The target is a protein from Gammaproteobacteria with a nucleotide-binding domain of the CobQ/CobB/MinD/ParA family. The site is the face of a helix near its C-terminus, together with neighboring loops rich in arginine.

Target sequence: MTVIALVGSKGGAGKSTLAVNLASALDRYASTVIFDSDPQGSVLQWQAIAGRDRSPAVLDTAADLEAIFARSAHRYGHVVIDCPPSVHAHQTHAALAVSDVALVPVQPSPLDLWATVHIENAIEQARRVNPRLKAMLVINQLESRTTLSRIMREALSELALPAARTPICRRAVYRASVLEGKSVLDMGRRGSAAAAEIQSLLSEVTAQ

The binder is a nanobody, which starts as: EVQLVESGGGLVQAGGSLRLSCVASGIILSDEIIAWYRQPPGNERDWVATINADLTNYADSVKGRFTVSRDNAKNTLYLQMNSLEPEDTATYYCWELIDELWGQGTLVTVSS

The two are predicted to dock like this:
């Protein structure tokens, strides 16, 4: 069983969408559950559109992640935890305490990179009770290979957390898939490039 | 300017083997995420395999028969295709993830 937490410091596009797509990819290999630990319930809303027969499973864990994890996690090959958009939230601390890997989606901007200091501190504190916890940054909503992307790569090398080699690019199909209650893996040709980057990122995460 | 050029396609008998090459210029392949796709006659392009550093993933239809490898000194990606079946007949393309660059393709025909 592998437990993956999606952790962020602010609200916005990408974290819940990434959780859905990673879990959907994992579910092809072994039974996978998403723990929706965000009180806003974004993954639960996606599940309502998708239907239970087509999804990875989704459980509401915003109130008591620890108890639900202890009771239910053993039923699944993989657990993906969608944390609330605050590193200081109780749900985020609970998720980091049980996770094997924390993924930190970050937009490719200097302001967003500087905000990762708070997440780095939370990871370090979590390792005191969960020493096996590994963490990596994931560039999200990358628009192109540009001079800006090169600068972001150089800045990422100076941060405490390693970055995944696989970026998640800005693609309209991510939003389209959410609106249809699907993952990008289910979007046919439209989703092909997005599915490739999700699978590549998954390979890096599971190789940890 | 970035270019991807496939080669090594041709006619092969069922059960045979073939190795495709994808030569890159303008990028360093070891820094990139590259995939192989194929387009059977009259059909859509299908994903075949992806390489990211030393990590590889394969479509179920080719797993165990196809292998992706890279020669960094030649900046070349390879697709080794073994135990070929008529259903493997397609134009094969290499593709770069970030800029979504396609090569021009190389035709593989597997005769029964």
């Amino acid at each position: 069983m592998t437990v993956i937490a999606l952790v962020g410091s602010k609200g916005g596009a990408g974290k819940s969408t990434l959780a859905v797509n990673l879990a959907s990819a994992l579910d092809r290999y072994a039974s996978t559950v998403i723990f929706d630990s965000d009180p806003q319930g974004s993954v639960l809303q996606w599940q309502a559109i998708a239907g239970r027969d087509r999804s990875p499973a989704v459980l509401d864990t915003a109130a008591d992640l620890e108890a639900i994890f202890a009771r239910s996690a053993h039923r699944y090959g993989h657990v993906v935890i969608d944390c609330p958009p605050s590193v200081h939230a109780h749900q985020t601390h609970a998720a980091l305490a049980v996770s094997d890997v924390a993924l930190v989606p970050v937009q490719p901007s200097p302001l967003d990179l500087w905000a990762t200091v708070h997440i780095e501190n939370a990871i370090e504190q979590a390792r005191r009770v969960n020493p096996r916890l590994k963490a990596m940054l994931v560039i999200n909503q990358l628009e192109s290979r540009t001079t800006l992307s090169r600068i972001m790569r150089e800045a990422l090398s100076e941060l405490a957390l390693p970055a995944a080699r696989t970026p998640i690019c800005r693609r309209a199909v991510y939003r389209a898939s959410v609106l249809e209650g699907k993952s990008v893996l289910d979007m046919g040709r439209r989703g092909s490039a997005a599915a490739a980057e999700i699978q590549s990122l998954l390979s890096e995460v599971t190789a940890q | 300017e970035v270019q991807l050029v496939e080669s090594g396609g041709g006619l092969v008998q069922a059960g045979g083997s073939l190795r495709l090459s994808c030569v890159a210029s303008g990028i360093i392949l070891s820094d990139e995420i590259i995939a192989w796709y194929r387009q059977p006659p009259g059909n859509e392009r299908d994903w075949v395999a992806t390489i990211n550093a030393d990590l590889t993933n394969y479509a179920d239809s080719v797993k165990g028969r196809f292998t992706v490898s890279r020669d960094n000194a030649k900046n070349t990606l390879y697709l080794q295709m073994n135990s070929l079946e008529p259903e493997d007949t397609a134009t094969y393309y290499c593709w770069e993830l970030i800029d979504e660059l396609w090569g021009q393709g190389t035709l593989v025909t597997v005769s029964s």

Numbering runs sequentially along each chain rather than following an antibody scheme. All structures and effects on binding described here are computed, not measured.

In the starting model, the binder's CDR3 lies against the target loops carrying R145, P167 and R171 and reaches the helix at A193, A196 and E197. CDR1 and CDR2 meet target R165 and T166, with CDR2 extending along the helix to E204, while framework residues touch target R189 and S192. Each variant is compared with the incumbent, the best design so far. Mutations always refer to the binder.

The first variant is I98Y, in CDR3, where the isoleucine packs against target L142, R145 and P167. Predicted affinity falls sharply. The variant has no reliable docked position, so its contacts cannot be read, but an aromatic ring is plausibly too large for the space between these two target loops.

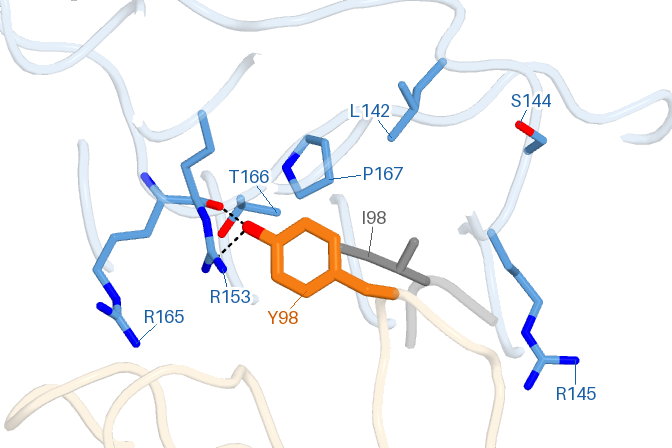
I98Y with target L142, R145, P167 and their neighbors, showing the old side chain in gray, the new one in orange and target residues in blue. Dashes in these pictures mark polar contacts in a single prediction; the discussion ignores those that don't recur across predictions.

I98L replaces the same isoleucine with its isomer, again facing target L142, R145 and P167. The mutation is computed to be unfavorable, though less so than tyrosine, and the binding mode becomes uncertain. Leucine keeps the volume and hydrophobicity but branches one carbon farther from the backbone, which suggests that shape matters here as well as size.

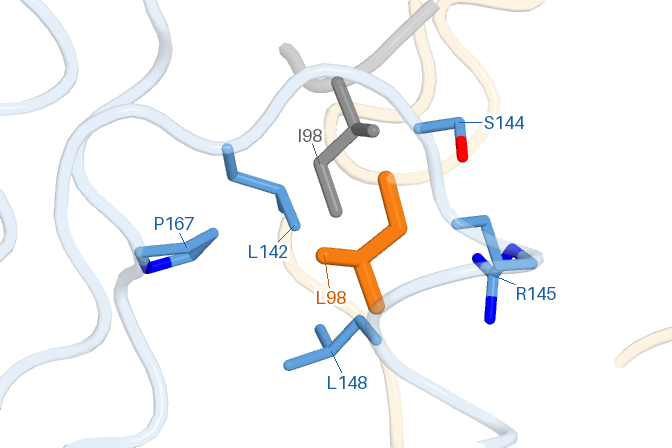
I98L beside target L142, S144, R145, L148 and P167.

E96Y, also in CDR3, exchanges a glutamate that forms a salt bridge with target R145. The modelled interface deteriorates badly, and no convincing complex emerges. Tyrosine can stack on an arginine but cannot balance its charge, so the lost ion pair is a likely cause, perhaps compounded by the bulk of the ring.

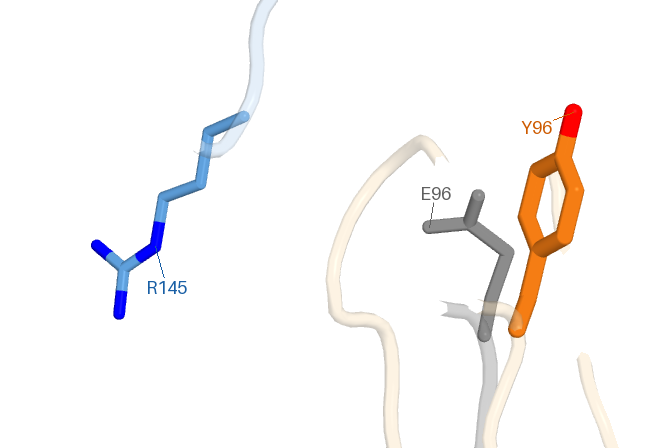
E96Y and target R145.

I98S puts a small polar residue where isoleucine contacts target L142, R145 and P167. This is expected to reduce affinity greatly, and the nanobody's placement is no longer well defined. Serine probably leaves the nonpolar patch uncovered. Taken together, the mutations at 98 point to a need for a medium-sized aliphatic side chain, with isoleucine fitting best among those tried.

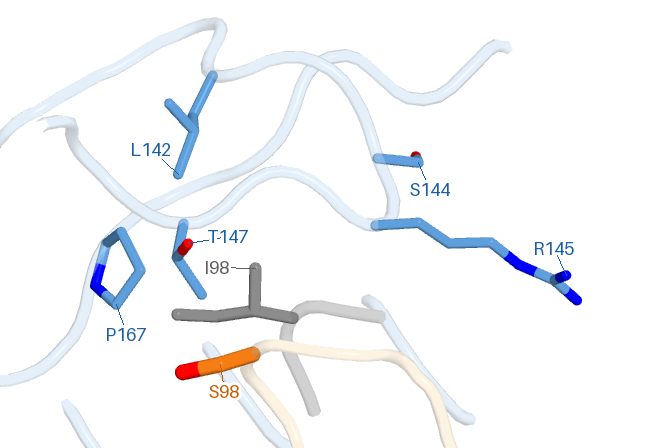
I98S among target L142, S144, R145, T147 and P167.

In CDR2, N52R alters an asparagine that hydrogen-bonds to target R165, T166, S200 and E204, linking loop and helix. The result is a steep fall in predicted affinity, with no trustworthy arrangement of the two chains. Arginine might in principle pair with E204, but it is probably too long for a junction that a compact amide fills, and it brings positive charge toward R165.

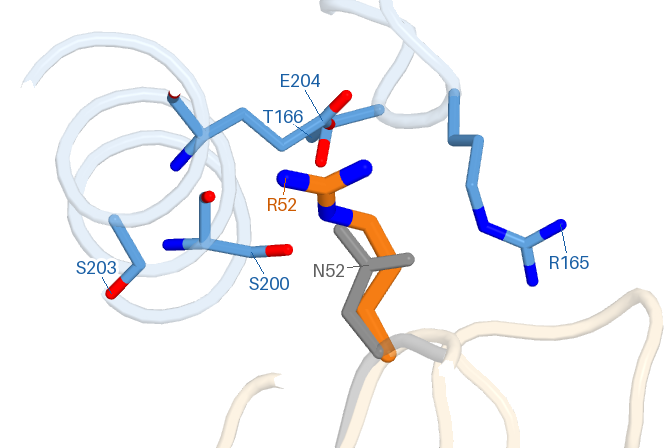
N52R, overlaid on the incumbent's pose, with target R165, T166, S200, S203 and E204.

L55P changes a CDR2 leucine that rests on target S203, E204 and A207, toward the end of the helix. It is computed to be strongly unfavorable, and the docking is unresolved. Proline shortens the nonpolar contact, removes a backbone NH and restricts the backbone, any of which could disturb the turn next to binder N52.

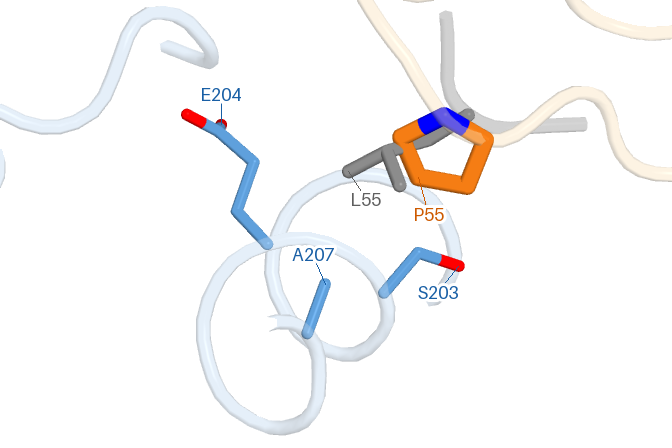
L55P opposite target S203, E204 and A207.

N52D converts the amide that bonds to target R165, T166, S200 and E204 into a carboxylate of nearly the same size. The modelled interface deteriorates severely, leaving no dependable pose. Asparagine both donates and accepts hydrogen bonds, whereas an aspartate side chain normally only accepts them, and its charge would sit near E204. With the arginine result, this suggests that the position needs a compact, neutral donor.

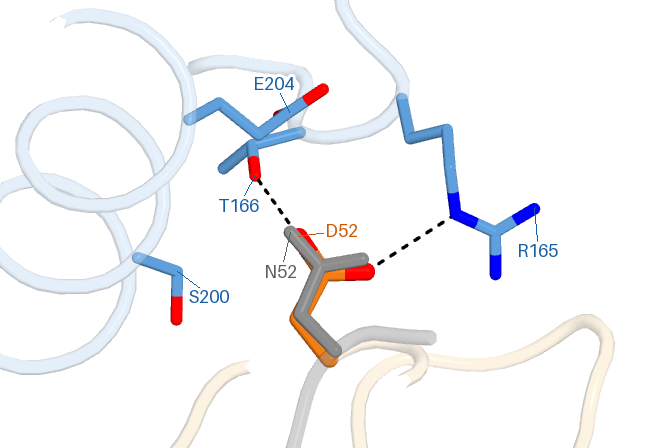
N52D surrounded by target R165, T166, S200 and E204.

Back in CDR3, L97W enlarges a leucine that lies against target E197. Predicted affinity drops a long way, and the model cannot settle on a bound orientation. The likeliest explanation is crowding, since a rigid indole needs much more room against the helix than leucine does.

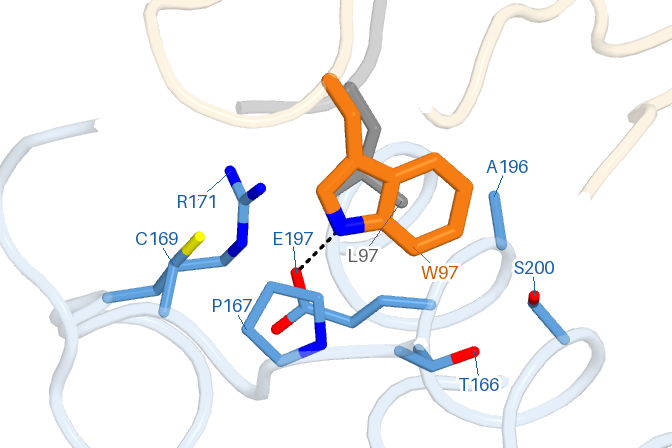
L97W near target T166, P167, C169, R171, A196, E197 and S200.

D31S affects a CDR1 aspartate that only grazes target R165. The mutation is expected to reduce affinity substantially, and the predicted complex becomes unreliable. So slight a contact does not explain so large a loss. The aspartate may contribute longer-range attraction to the basic loops or help shape CDR1, but both ideas are conjecture.

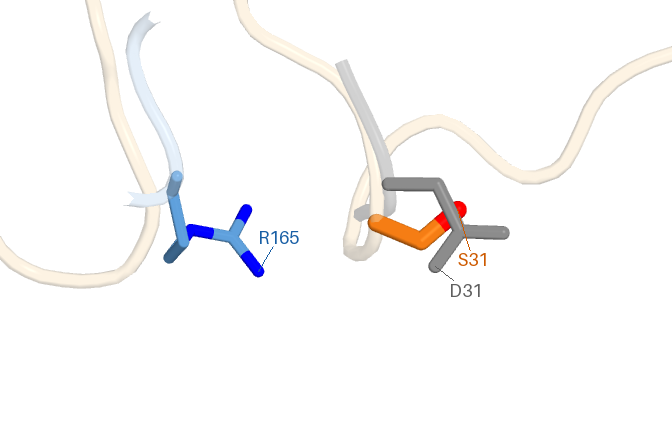
D31S and target R165.

I33D, also in CDR1, replaces an isoleucine in contact with target T166. This proves highly unfavorable in the calculation, and no well-supported binding mode remains. A short carboxylate is costly to shield from water without a partner, and it may be repelled by the acidic residues of the nearby target helix, E197 and E204.

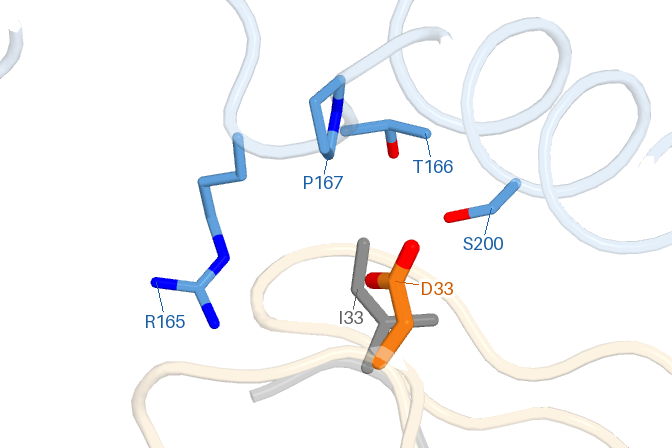
I33D, superposed on the incumbent's pose, with target R165, T166, P167 and S200.

D99Q neutralizes and lengthens a CDR3 aspartate that both packs against target R145 and forms a salt bridge with it. Predicted affinity falls, though less drastically than for most variants so far, and the pose is in doubt. Glutamine can still hydrogen-bond to an arginine, so the missing charge is the probable cost.

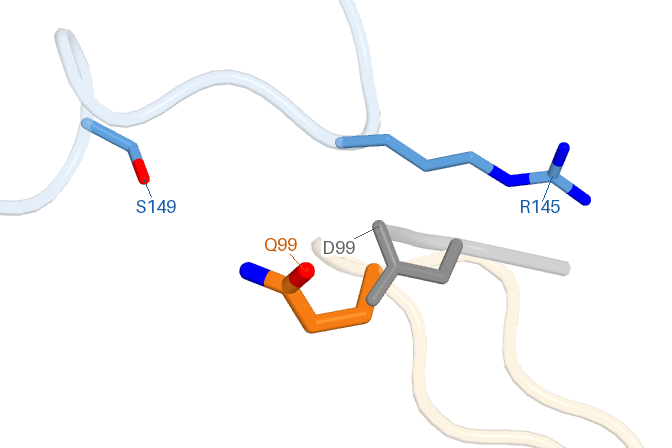
D99Q beside target R145 and S149.

W95F trims the aromatic residue at the base of CDR3, where tryptophan lies on target A193 and A196. The modelled interface improves, and this variant becomes the incumbent. Phenylalanine keeps the contact with A193 and gives up A196. Meanwhile binder L97 gains contact with both alanines, and binder I98 reaches target S144. Alanines present a low, nonpolar surface, and the smaller ring probably lets the rest of CDR3 settle closer to it. The variants that follow carry W95F.

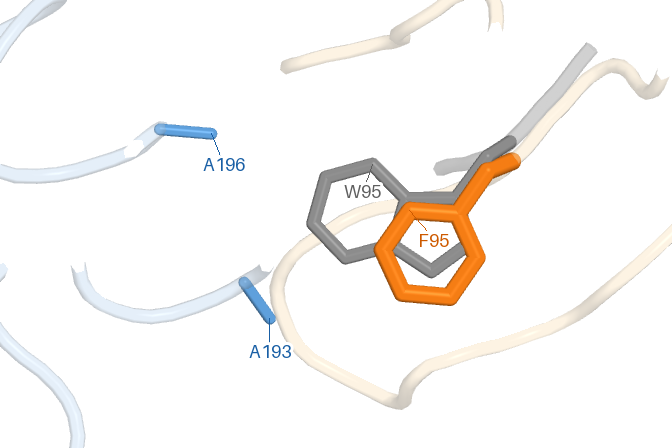
W95F over target A193 and A196.

E32K reverses the charge of a CDR1 glutamate that lies against target R145 and is salt-bridged to it. Relative to the new incumbent, predicted affinity falls heavily, and the chains find no credible fit. Lysine turns an attraction into a likely repulsion, so this variant cannot separate the value of the bridge from the penalty of a positive charge beside R145.

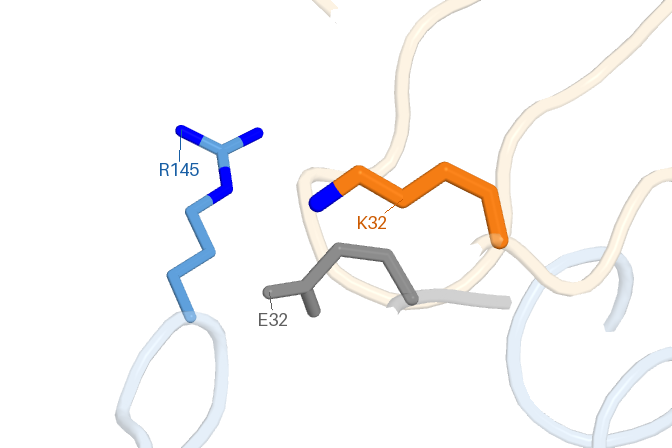
E32K and target R145.

E100Q takes the CDR3 glutamate that pairs with target R171 and substitutes its neutral amide. The mutation is computed to be very unfavorable, with the nanobody's position left uncertain. Because size and shape hardly change, this is fairly direct evidence that the model depends on a negative charge here.

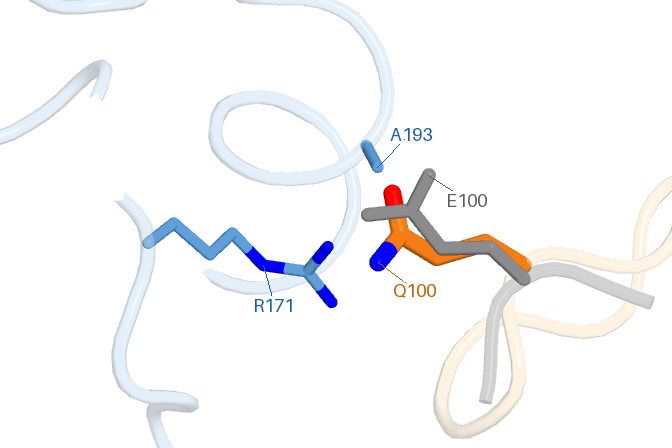
E100Q with target R171 and A193.

N57V changes a CDR2 asparagine that touches target Q199 and hydrogen-bonds to S203. There is a large deterioration in the modelled interface, and no pose can be assigned with confidence. Valine's side chain cannot make that hydrogen bond, and its branched hydrocarbon is probably a poor match for this polar stretch of the helix.

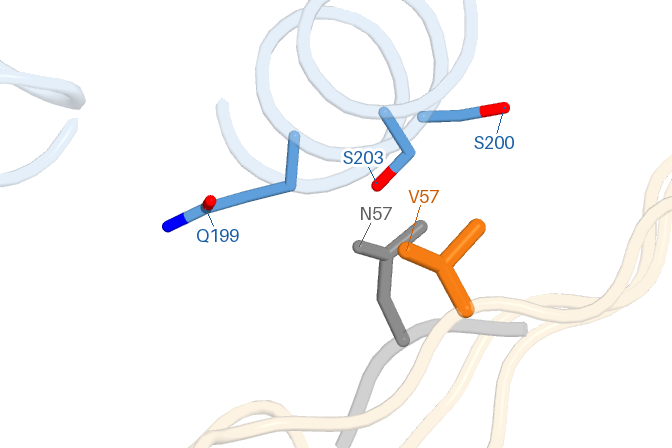
N57V facing target Q199, S200 and S203.

T56Q lengthens the adjacent CDR2 threonine, which has no persistent contact with the target. Predicted affinity is essentially unchanged, and the incumbent stays, with its threonine. Glutamine makes no lasting contact either. The side chain presumably points into solvent, which would explain why this position tolerates a change when its neighbors 55 and 57 do not tolerate theirs.

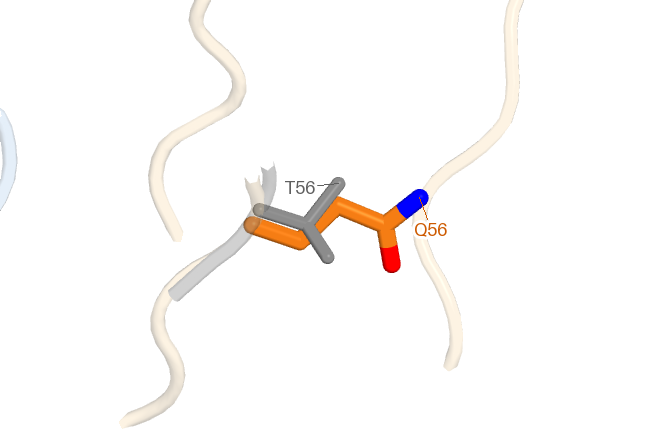
T56Q, with no target residue close enough to be drawn.

I33R places a long, basic side chain in CDR1, where isoleucine touches target T166. It is expected to enhance affinity greatly, and it becomes the incumbent. The arginine packs against target P167 and forms a salt bridge with E197, although it also comes close to the like charge of R171. Reaching an acid on the helix while laying its aliphatic stem on a proline is the probable advantage, and it fits the opposite result with aspartate.

The pose also shifts. Binder Y37 gains packing on target A196, and binder R45 comes against target R189 despite their shared charge. The salt bridge from binder E32 to R145 is lost, as are the earlier hydrogen bonds from Y37 to S192 and from N52 to T166. The gain therefore belongs to this mutation, but may reflect the reseated interface as much as the new ion pair.

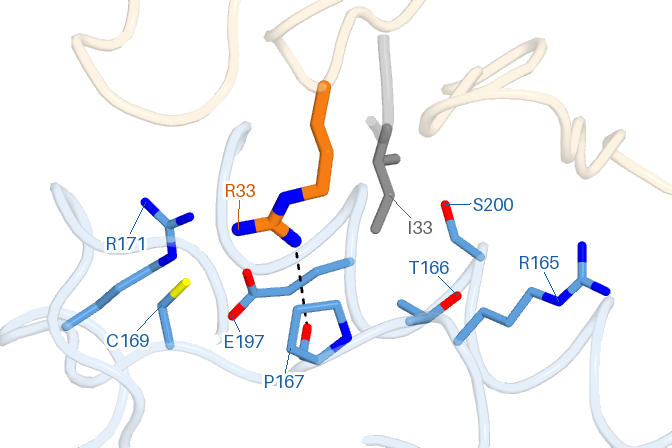
I33R among target R165, T166, P167, C169, R171, E197 and S200.

The best design overall is I33R/W95F, with a confidently modelled interface and a predicted affinity far above that of the starting nanobody.

Final sequence: EVQLVESGGGLVQAGGSLRLSCVASGIILSDERIAWYRQPPGNERDWVATINADLTNYADSVKGRFTVSRDNAKNTLYLQMNSLEPEDTATYYCFELIDELWGQGTLVTVSS

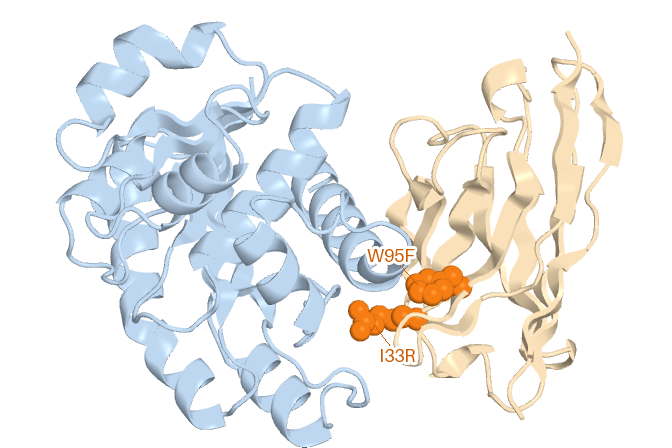
The final complex, with the target in pale blue, the binder in pale orange and the side chains that differ from the start as orange spheres.

For this target, the predictions favor a binder that matches charge locally. In CDR3, acids at 99 and 100 pair with target R145 and R171, and in CDR2 D54 pairs with target R165 in the final model, although that position is untested. Target E197 offers the opposite opportunity, met by an arginine at binder position 33. Keeping the acids at 31, 32 and 96 is also favored, though their mutations were assessed only before the pose shifted.

The nonpolar contacts call for moderate size: phenylalanine at 95 on target S192 and A193, leucine at 97 on A196, and isoleucine at 98 against S144 and R145. CDR2 does best with neutral amides at 52 and 57, which finally bond to the backbone of target R165 and E204, and with leucine at 55, now lying on R165. The framework aromatics Y37, W47 and W102 cover more of the helix in the model, but have not been varied.

The predictions argue against larger rings at 95 through 98, a smaller or differently branched residue at 98, neutralizing the CDR3 acids, a positive charge at 32, an acid at 33, either charge at 52, proline at 55 and valine at 57. Only position 56 appears indifferent, and that rests on a single mutation.